A histidine interrupts a long stripe of leucines on the helical target, a CCDC92/74 N-terminal domain-containing protein from Euteleostomi. Its ring can both stack against a neighbour and form hydrogen bonds, on a face that otherwise offered mostly hydrophobic contact. Every structure and every verdict on binding here came from computed assessment of the interface, not from experiment.

Target sequence: MAATNLENQLHNAQKNLLFLQQEHASMLKGLHAEIRRLQQHCTDLTYELTLKNPNKIYFLNLQKKRKRKRKRKLDSHSKNNKNKP

Starting minibinder, 70 residues: SDDPELREKLAEVKRKQKEFKRNEIRELQEIIERIKELAKRNPGDPELQPKLKRLIRIIKRFMKAIKKED

Predicted complex (target, then binder):
């Protein structure tokens, strides 16, 4: 009984450590992907301003004016429905 | 019944768990700093700023949950 309890505790602790490692790796992968996507968004805007529009300041001012609309054609929001254990 | 070798193995796993959680907090703090740097480099983008702020808030909730489990 006591040996079985200690063995169960060890098994559960080992399983929990593995689960923590897997959950953390998955979370980091998702965070890095989201950050990379946001960084790419910034790079694409810079590319558009320098190559397609000759005046970076002019285009930035136009974008600020258009962005006063809150509703976008497509706006992907991250869903925060994941609960932490 | 009280096997000292099993107790030592259990203590080792618990120590690794604590160390892993501490490293998790450190990594998440570093990610927050990277997000703040991205926000600083793009101060006039009204679409980007709320997304970055929300992401920082999500990460801080994760860190709070990790600390609370101790």
């Amino acid at each position: 009984m006591a040996a079985t309890n200690l063995e169960n505790q060890l098994h559960n602790a080992q399983k929990n450590l593995l689960f923590l490692q897997q959950e953390h790796a998955s979370m980091l992968k998702g965070l890095h992907a989201e950050i990379r996507r946001l960084q790419q968004h910034c790079t694409d805007l810079t590319y558009e301003l320098t190559l397609k529009n000759p005046n970076k300041i002019y285009f930035l001012n136009l974008q600020k004016k258009r962005k006063r609309k809150r509703k976008r054609k497509l706006d992907s929001h991250s869903k925060n429905n994941k609960n932490k254990p | 019944s009280d096997d000292p070798e099993l107790r030592e193995k259990l203590a080792e796993v618990k120590r690794k768990q604590k160390e892993f959680k501490r490293n998790e907090i450190r990594e998440l703090q570093e990610i927050i700093e990277r997000i703040k740097e991205l926000a600083k480099r793009n101060p006039g983008d009204p679409e980007l700023q709320p997304k970055l702020k929300r992401l920082i808030r999500i990460i801080k909730r994760f860190m709070k949950a990790i600390k609370k489990e101790d």

That histidine was the target's His24, and the binder met it with Phe20, Glu24 and Glu27. The binder's first helix followed the target from Leu6 to Cys42, and its second doubled back along the stretch from Cys42 to Met27. Each round made substitutions in the incumbent, the best design up to that point.

## Round 1: V13L

V13L scored below the incumbent. The binder's Val13, in the first helix, had nestled against the target's Ala13, Gln14 and Leu17, whereas the leucine variant could not be placed reliably. A target alanine lets two helices approach closely, and the longer leucine probably did not fit the gap.

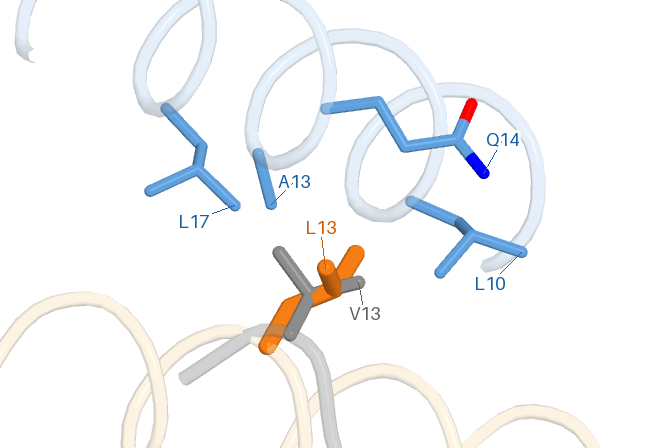
V13L beside the target's Leu10, Ala13, Gln14 and Leu17, with the old side chain gray, the new one orange and target residues blue. The close-ups each come from a single predicted structure, whose polar contacts are dashed; a bond that most other predictions lack is treated as absent in the text.

## Round 2: F20P/E27K

The F20P/E27K variant fell far below the incumbent. The binder's Phe20 had covered the target's Leu20, Gln21 and His24, and its Glu27 had hydrogen-bonded to His24; no trustworthy arrangement emerged without them. Proline in mid-helix breaks the backbone hydrogen bonding and was the obvious suspect, but the charge reversal at 27 may also have hurt.

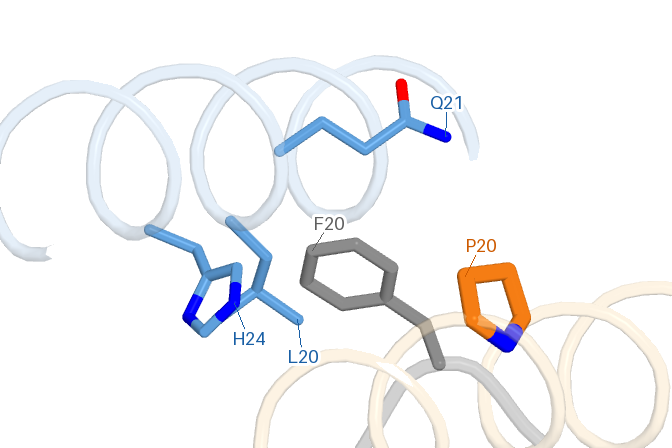
F20P with the target's Leu20, Gln21 and His24.

## Round 3: K9R/L38M/G44R

Together, K9R/L38M/G44R scored about level with the incumbent and were not kept. The binder's Arg9 touched the target's Leu10 as lysine had, and loop position 44 stayed clear of the interface. Its Met38 retained the target's Leu38 and Gln39 but lost Cys42, while its Leu48 picked up the target's His41. This looked like an even trade.

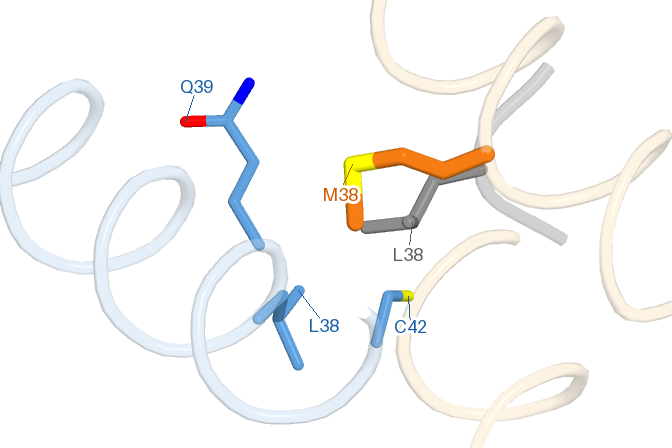
L38M among the target's Leu38, Gln39 and Cys42.

## Round 4: K16R

K16R made no real difference. Either side chain at this first-helix position lay against the target's Leu17. Both carry a positive charge on an aliphatic stalk, and the stalk was presumably all that the leucine needed.

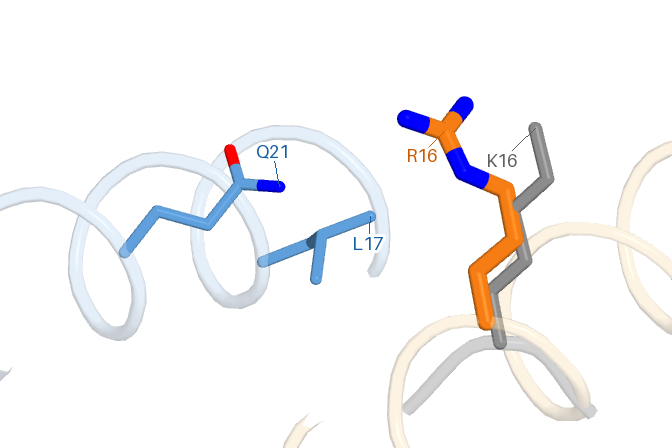
K16R near the target's Leu17 and Gln21.

## Round 5: F20L

With F20L, the design roughly tied the incumbent. The binder's new leucine still met the target's Leu20 and Gln21 but no longer reached His24, which also lost its hydrogen bond to the binder's Glu27. Farther along, the binder's Ile31 gained the target's Ile35. An aromatic ring was apparently dispensable at 20, though phenylalanine stayed in the incumbent.

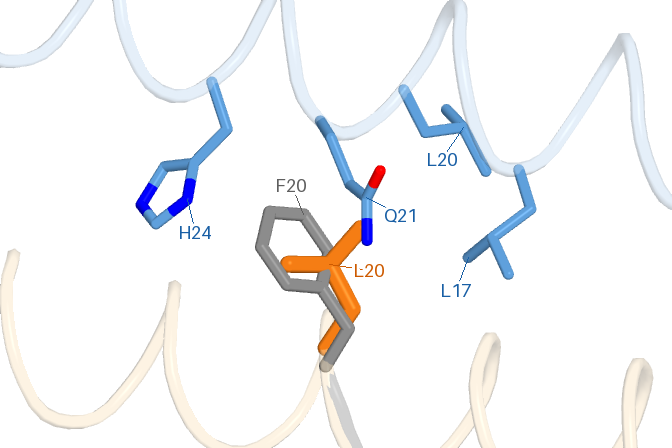
F20L facing the target's Leu17, Leu20, Gln21 and His24.

## Round 6: K9Y/P46Q

K9Y/P46Q came in below the incumbent. The binder's Lys9 had rested on the target's Leu10, its Pro46 had made no lasting contact, and the variant's position on the target was uncertain. A rigid ring may have suited position 9 poorly, or the loop between the helices may have needed its proline; the round could not distinguish these.

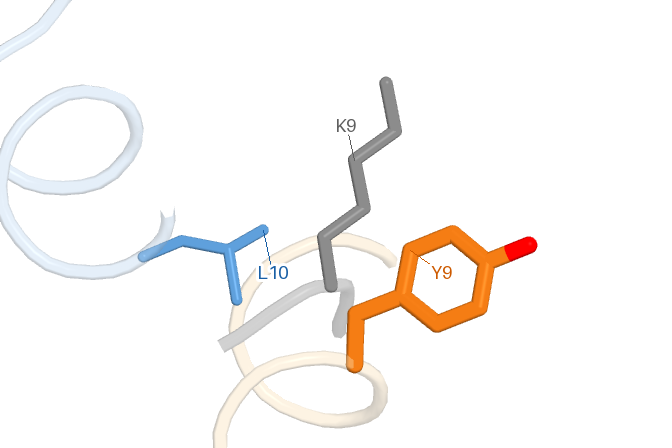
K9Y next to the target's Leu10.

## Round 7: L48I

L48I scored on a par with the incumbent. Near the start of the binder's second helix, Leu48 had touched the target's Leu38 and Cys42, and isoleucine touched His41 and Cys42 instead. Moving the branch point seemed merely to exchange one neighbour for another.

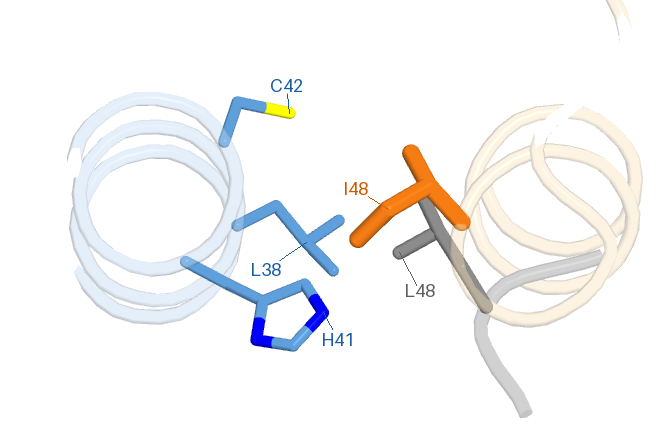
L48I against the target's Leu38, His41 and Cys42.

## Round 8: S1A/E24D

The pair S1A/E24D scored below the incumbent. The binder's Ser1 had only grazed the target's Ala3, while its Glu24 had both leaned on and hydrogen-bonded to the target's His24. The variant gave no dependable complex. Aspartate was the likelier cause, since it holds its charge close to the backbone, here near the target's hydrophobic Leu20 and Met27, but it was not tested alone.

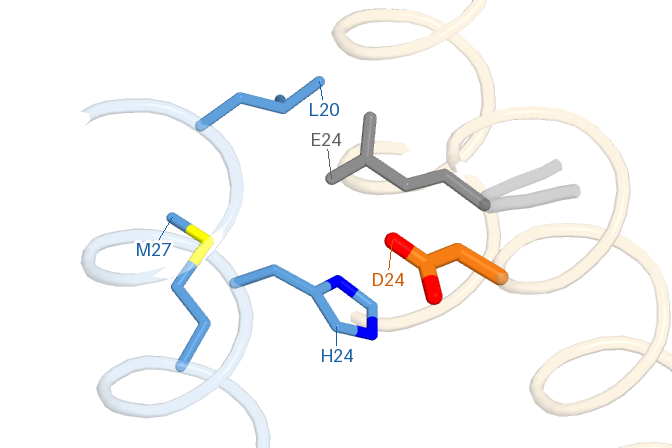
E24D with the target's Leu20, His24 and Met27.

## Round 9: I58K/A65R

I58K/A65R scored above the incumbent and replaced it. Neither second-helix position had previously held a steady contact. Now the binder's Lys58 lay against the target's Met27, and its Arg65 formed a salt bridge with the target's Glu23. On the first helix, Lys21 gained the target's Leu20, while Leu28 lost the target's Met27 and Ile31 lost its His32.

Long basic side chains plausibly helped by reaching the target from the second helix, offering aliphatic surface as well as charge. The credit could not be divided between them.

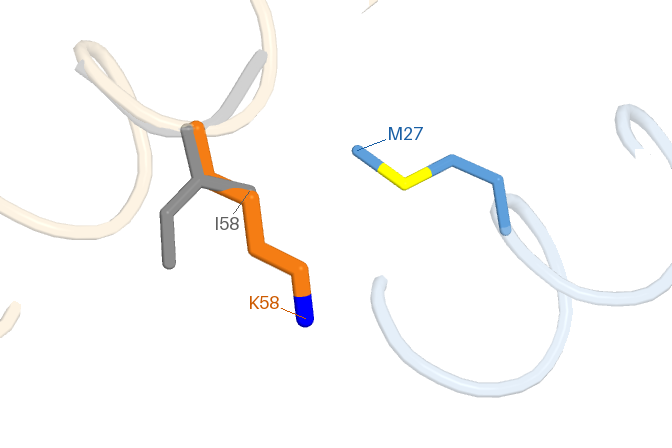
I58K beside the target's Met27.

## Round 10: R7E/K14R/I31M

R7E/K14R/I31M left the standing essentially unchanged. The binder's Glu7 kept arginine's contact with the target's Leu6, and its Arg14 only brushed the target's Gln9. Its Met31 settled against the target's Leu31, His32 and Ile35, where isoleucine had been making only glancing contacts. Neighbouring contacts reshuffled, and the binder's Glu27 lost its hydrogen bond to the target's His24, so gains and losses may have cancelled. None of the three was retained.

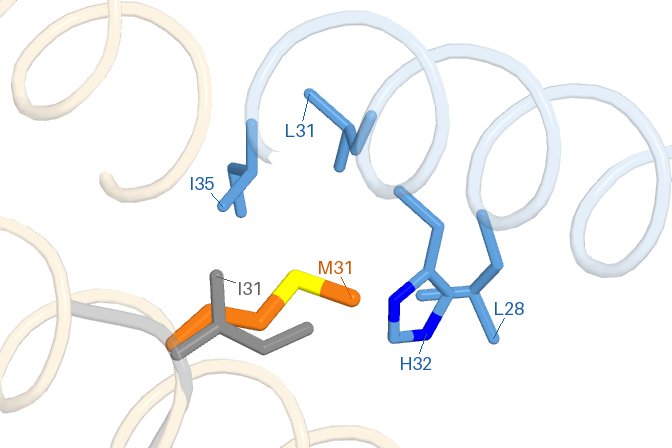
I31M among the target's Leu28, Leu31, His32 and Ile35.

## Round 11: V13T

The incumbent and V13T scored much alike. Threonine preserved valine's contacts with the target's Ala13 and Gln14, and the binder's Glu27 added one with the target's Leu28. Threonine has nearly the shape of valine, so, taken with leucine's poorer result, this suggested that size mattered more at 13 than strict hydrophobicity.

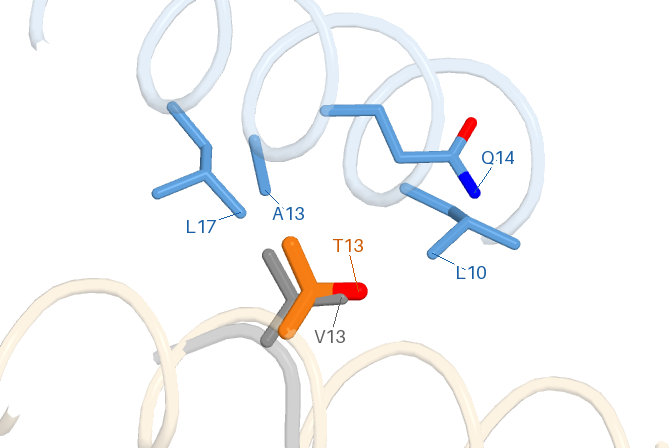
V13T facing the target's Leu10, Ala13, Gln14 and Leu17.

## Round 12: N42M

N42M scored neither above nor below the incumbent to any clear degree. In the binder's loop, Asn42 had touched the target's Cys42, and methionine reached past it to Leu45 and Thr46. The binder's Glu27 again gained the target's Leu28, but its Asp45 lost a hydrogen bond to the target's His41, perhaps offsetting the added hydrophobic contact.

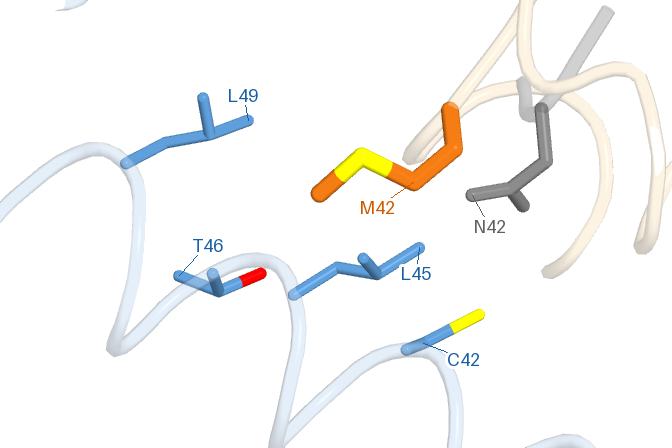
N42M near the target's Cys42, Leu45, Thr46 and Leu49.

## Round 13: L10M/E27M/I35M

L10M/E27M/I35M dropped the design far below the incumbent. In the binder's first helix, Leu10 had contacted the target's Gln9 and Leu10, Glu27 had hydrogen-bonded to its His24, and Ile35 had met its Ile35. With three methionines, no convincing placement was found. Trading two branched side chains for flexible ones while removing a polar partner could have loosened the whole helix pairing, though no single substitution could be blamed.

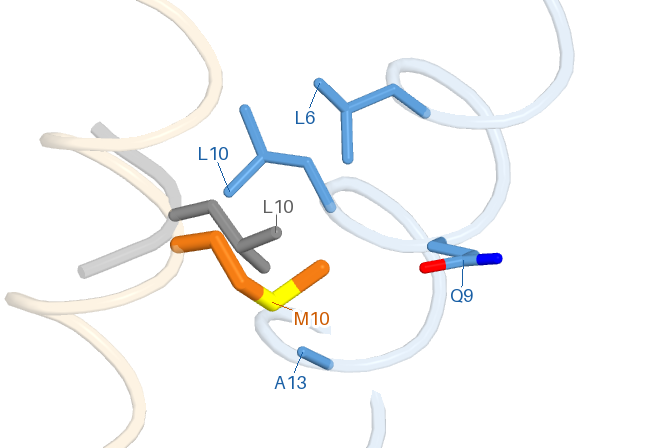
L10M with the target's Leu6, Gln9, Leu10 and Ala13.

## Round 14: E24A

E24A scored above the incumbent and was carried forward. The binder's alanine still touched the target's His24 but gave up glutamate's hydrogen bond. Its Ile31 gained the target's Leu31, and its Lys16 lost the target's Leu17.

These contacts did not obviously explain the gain. One inference was that holding a carboxylate in this partly hydrophobic spot had cost more than its hydrogen bond repaid. That would also fit the aspartate variant, which shortened the side chain but kept the charge.

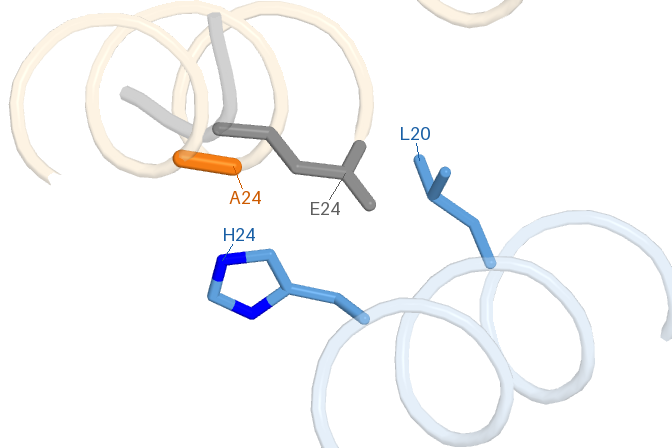
E24A beside the target's Leu20 and His24.

## Round 15: F20L/A24T/I31M

The triple substitution F20L/A24T/I31M scored above the incumbent and took its place. The binder's Leu20 held all of phenylalanine's partners, the target's Leu20, Gln21 and His24. Its Thr24 hydrogen-bonded to His24 without bringing a charge, and also touched the target's Leu28. Its Met31 spread from the target's Leu31 to include Leu28, His32 and Ile35.

The binder's Val13 and Lys16 also regained the target's Leu17, and its Gln17 regained the target's Leu20, while its Lys21, Lys58 and Phe62 each shed a contact. The first helix appeared better seated. F20L alone and I31M in other company had been neutral, but on earlier backgrounds, so threonine could not be given sole credit.

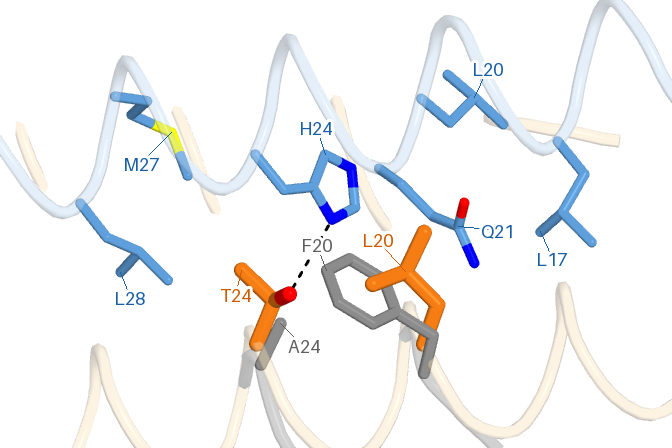
F20L and A24T along the target's Leu17, Leu20, Gln21, His24, Met27 and Leu28.

## Round 16: L48F

L48F finished about even with the incumbent. The ring kept leucine's contacts with the target's Leu38 and His41 and added Cys42, but the binder's Asp45 lost its hydrogen bond to His41. As with isoleucine, position 48 seemed to accept a different hydrophobic shape without profiting from it.

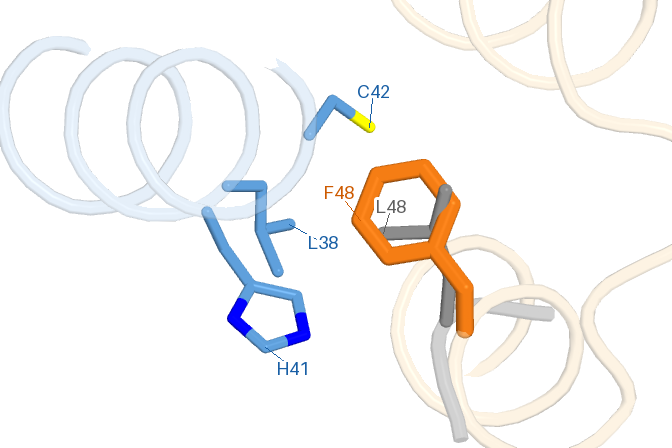
L48F against the target's Leu38, His41 and Cys42.

## Round 17: N42M

On this newer background, N42M again scored level with the incumbent. The binder's methionine exchanged the target's Cys42 for Leu45, while its Asp45 lost the target's His41 and its Leu48 lost the target's Leu38. Once more, reaching farther along the target came with losses closer in.

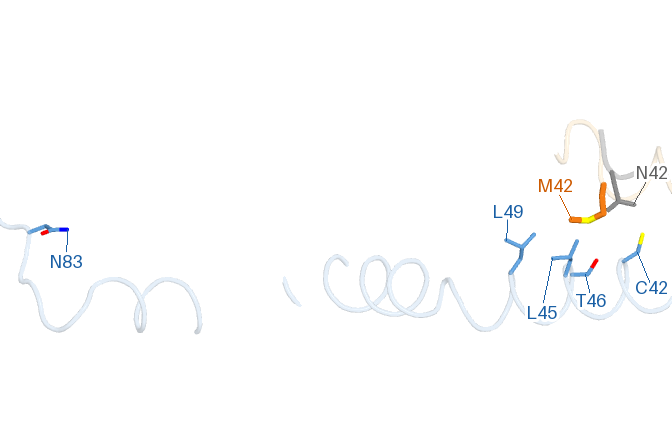
N42M with the target's Cys42, Leu45, Thr46, Leu49 and Asn83.

## Round 18: Q17K/R41Q/F62L

Q17K/R41Q/F62L scored far below the incumbent. The binder's Gln17 had lain against the target's Leu20, but lysine found no stable partner, and position 41 had none before or after. On the second helix, Phe62 had covered the target's Met27 and Leu31, whereas leucine merely skimmed Leu31. The binder shifted on the target, and its Thr24, Leu38 and Asp45 each lost a contact. Weakening a support on each helix at once probably unseated it, although the substitutions were not separated.

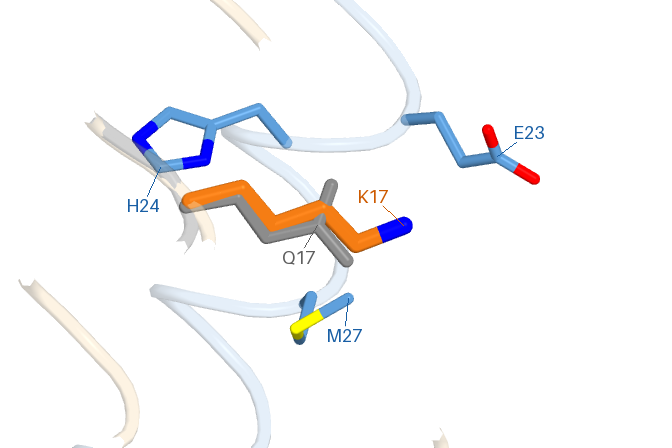
Q17K near the target's Glu23, His24 and Met27.

## Round 19: K9R

K9R by itself scored no differently, for practical purposes, from the incumbent. The binder's arginine rested on the target's Leu10 just as lysine had, in keeping with round 3. Either long, flexible side chain appeared to serve.

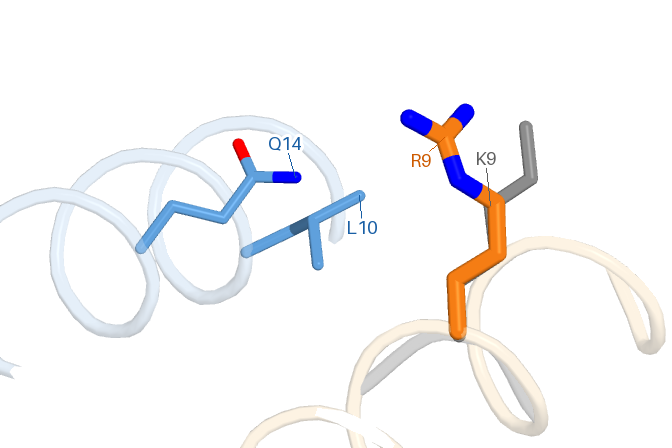
K9R beside the target's Leu10 and Gln14.

## The resulting design

The best design was that of round 15, which differed from the start by F20L/E24T/I31M/I58K/A65R. It scored far above the starting design, and its interface was predicted with confidence.

Final sequence: SDDPELREKLAEVKRKQKELKRNTIRELQEMIERIKELAKRNPGDPELQPKLKRLIRKIKRFMKRIKKED

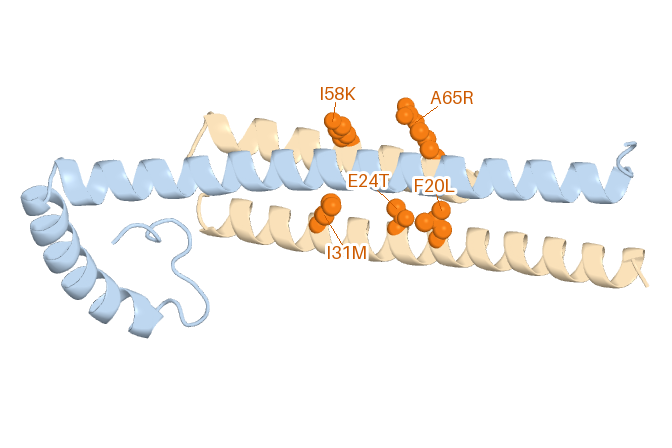
The whole final complex, with the target pale blue, the binder pale orange and the side chains that differ from the start as orange spheres.

In this model the target's His24 was hydrogen-bonded by the binder's Thr24 and Glu69, and the binder's Glu27 had turned to the target's His32. The binder's Lys58 lay on the target's Leu31 and formed a salt bridge with its Glu34. The binder's Arg65 no longer showed a steady contact, so its earlier salt bridge was not a settled feature.

## What the target wanted

The predictions favored a continuous, largely hydrophobic seam along the target's leucine stripe, carried by binder positions 10, 13, 20, 28, 31, 35 and 38 and backed by 48, 55, 59, 62 and 66 on the second helix. Position 13 needed a small branched residue, valine or threonine. Leucine sufficed at 20, and methionine at 31 spanned four target residues in the best design. Opposite the target's His24, a small uncharged residue did best at 24, either alanine or a hydrogen-bonding threonine. Basic residues at 58 and 65 were favored as a pair.

Positions 9 and 16 took lysine or arginine equally, and the hydrophobic replacements at 42 and 48 brought no predicted gain. The clearest things to avoid were extra bulk at 13 and an acid at 24. On the evidence of combined substitutions only, the predictions also argued against proline within the first helix, and for keeping the binder's Leu10, Gln17, Glu27, Ile35 and Phe62.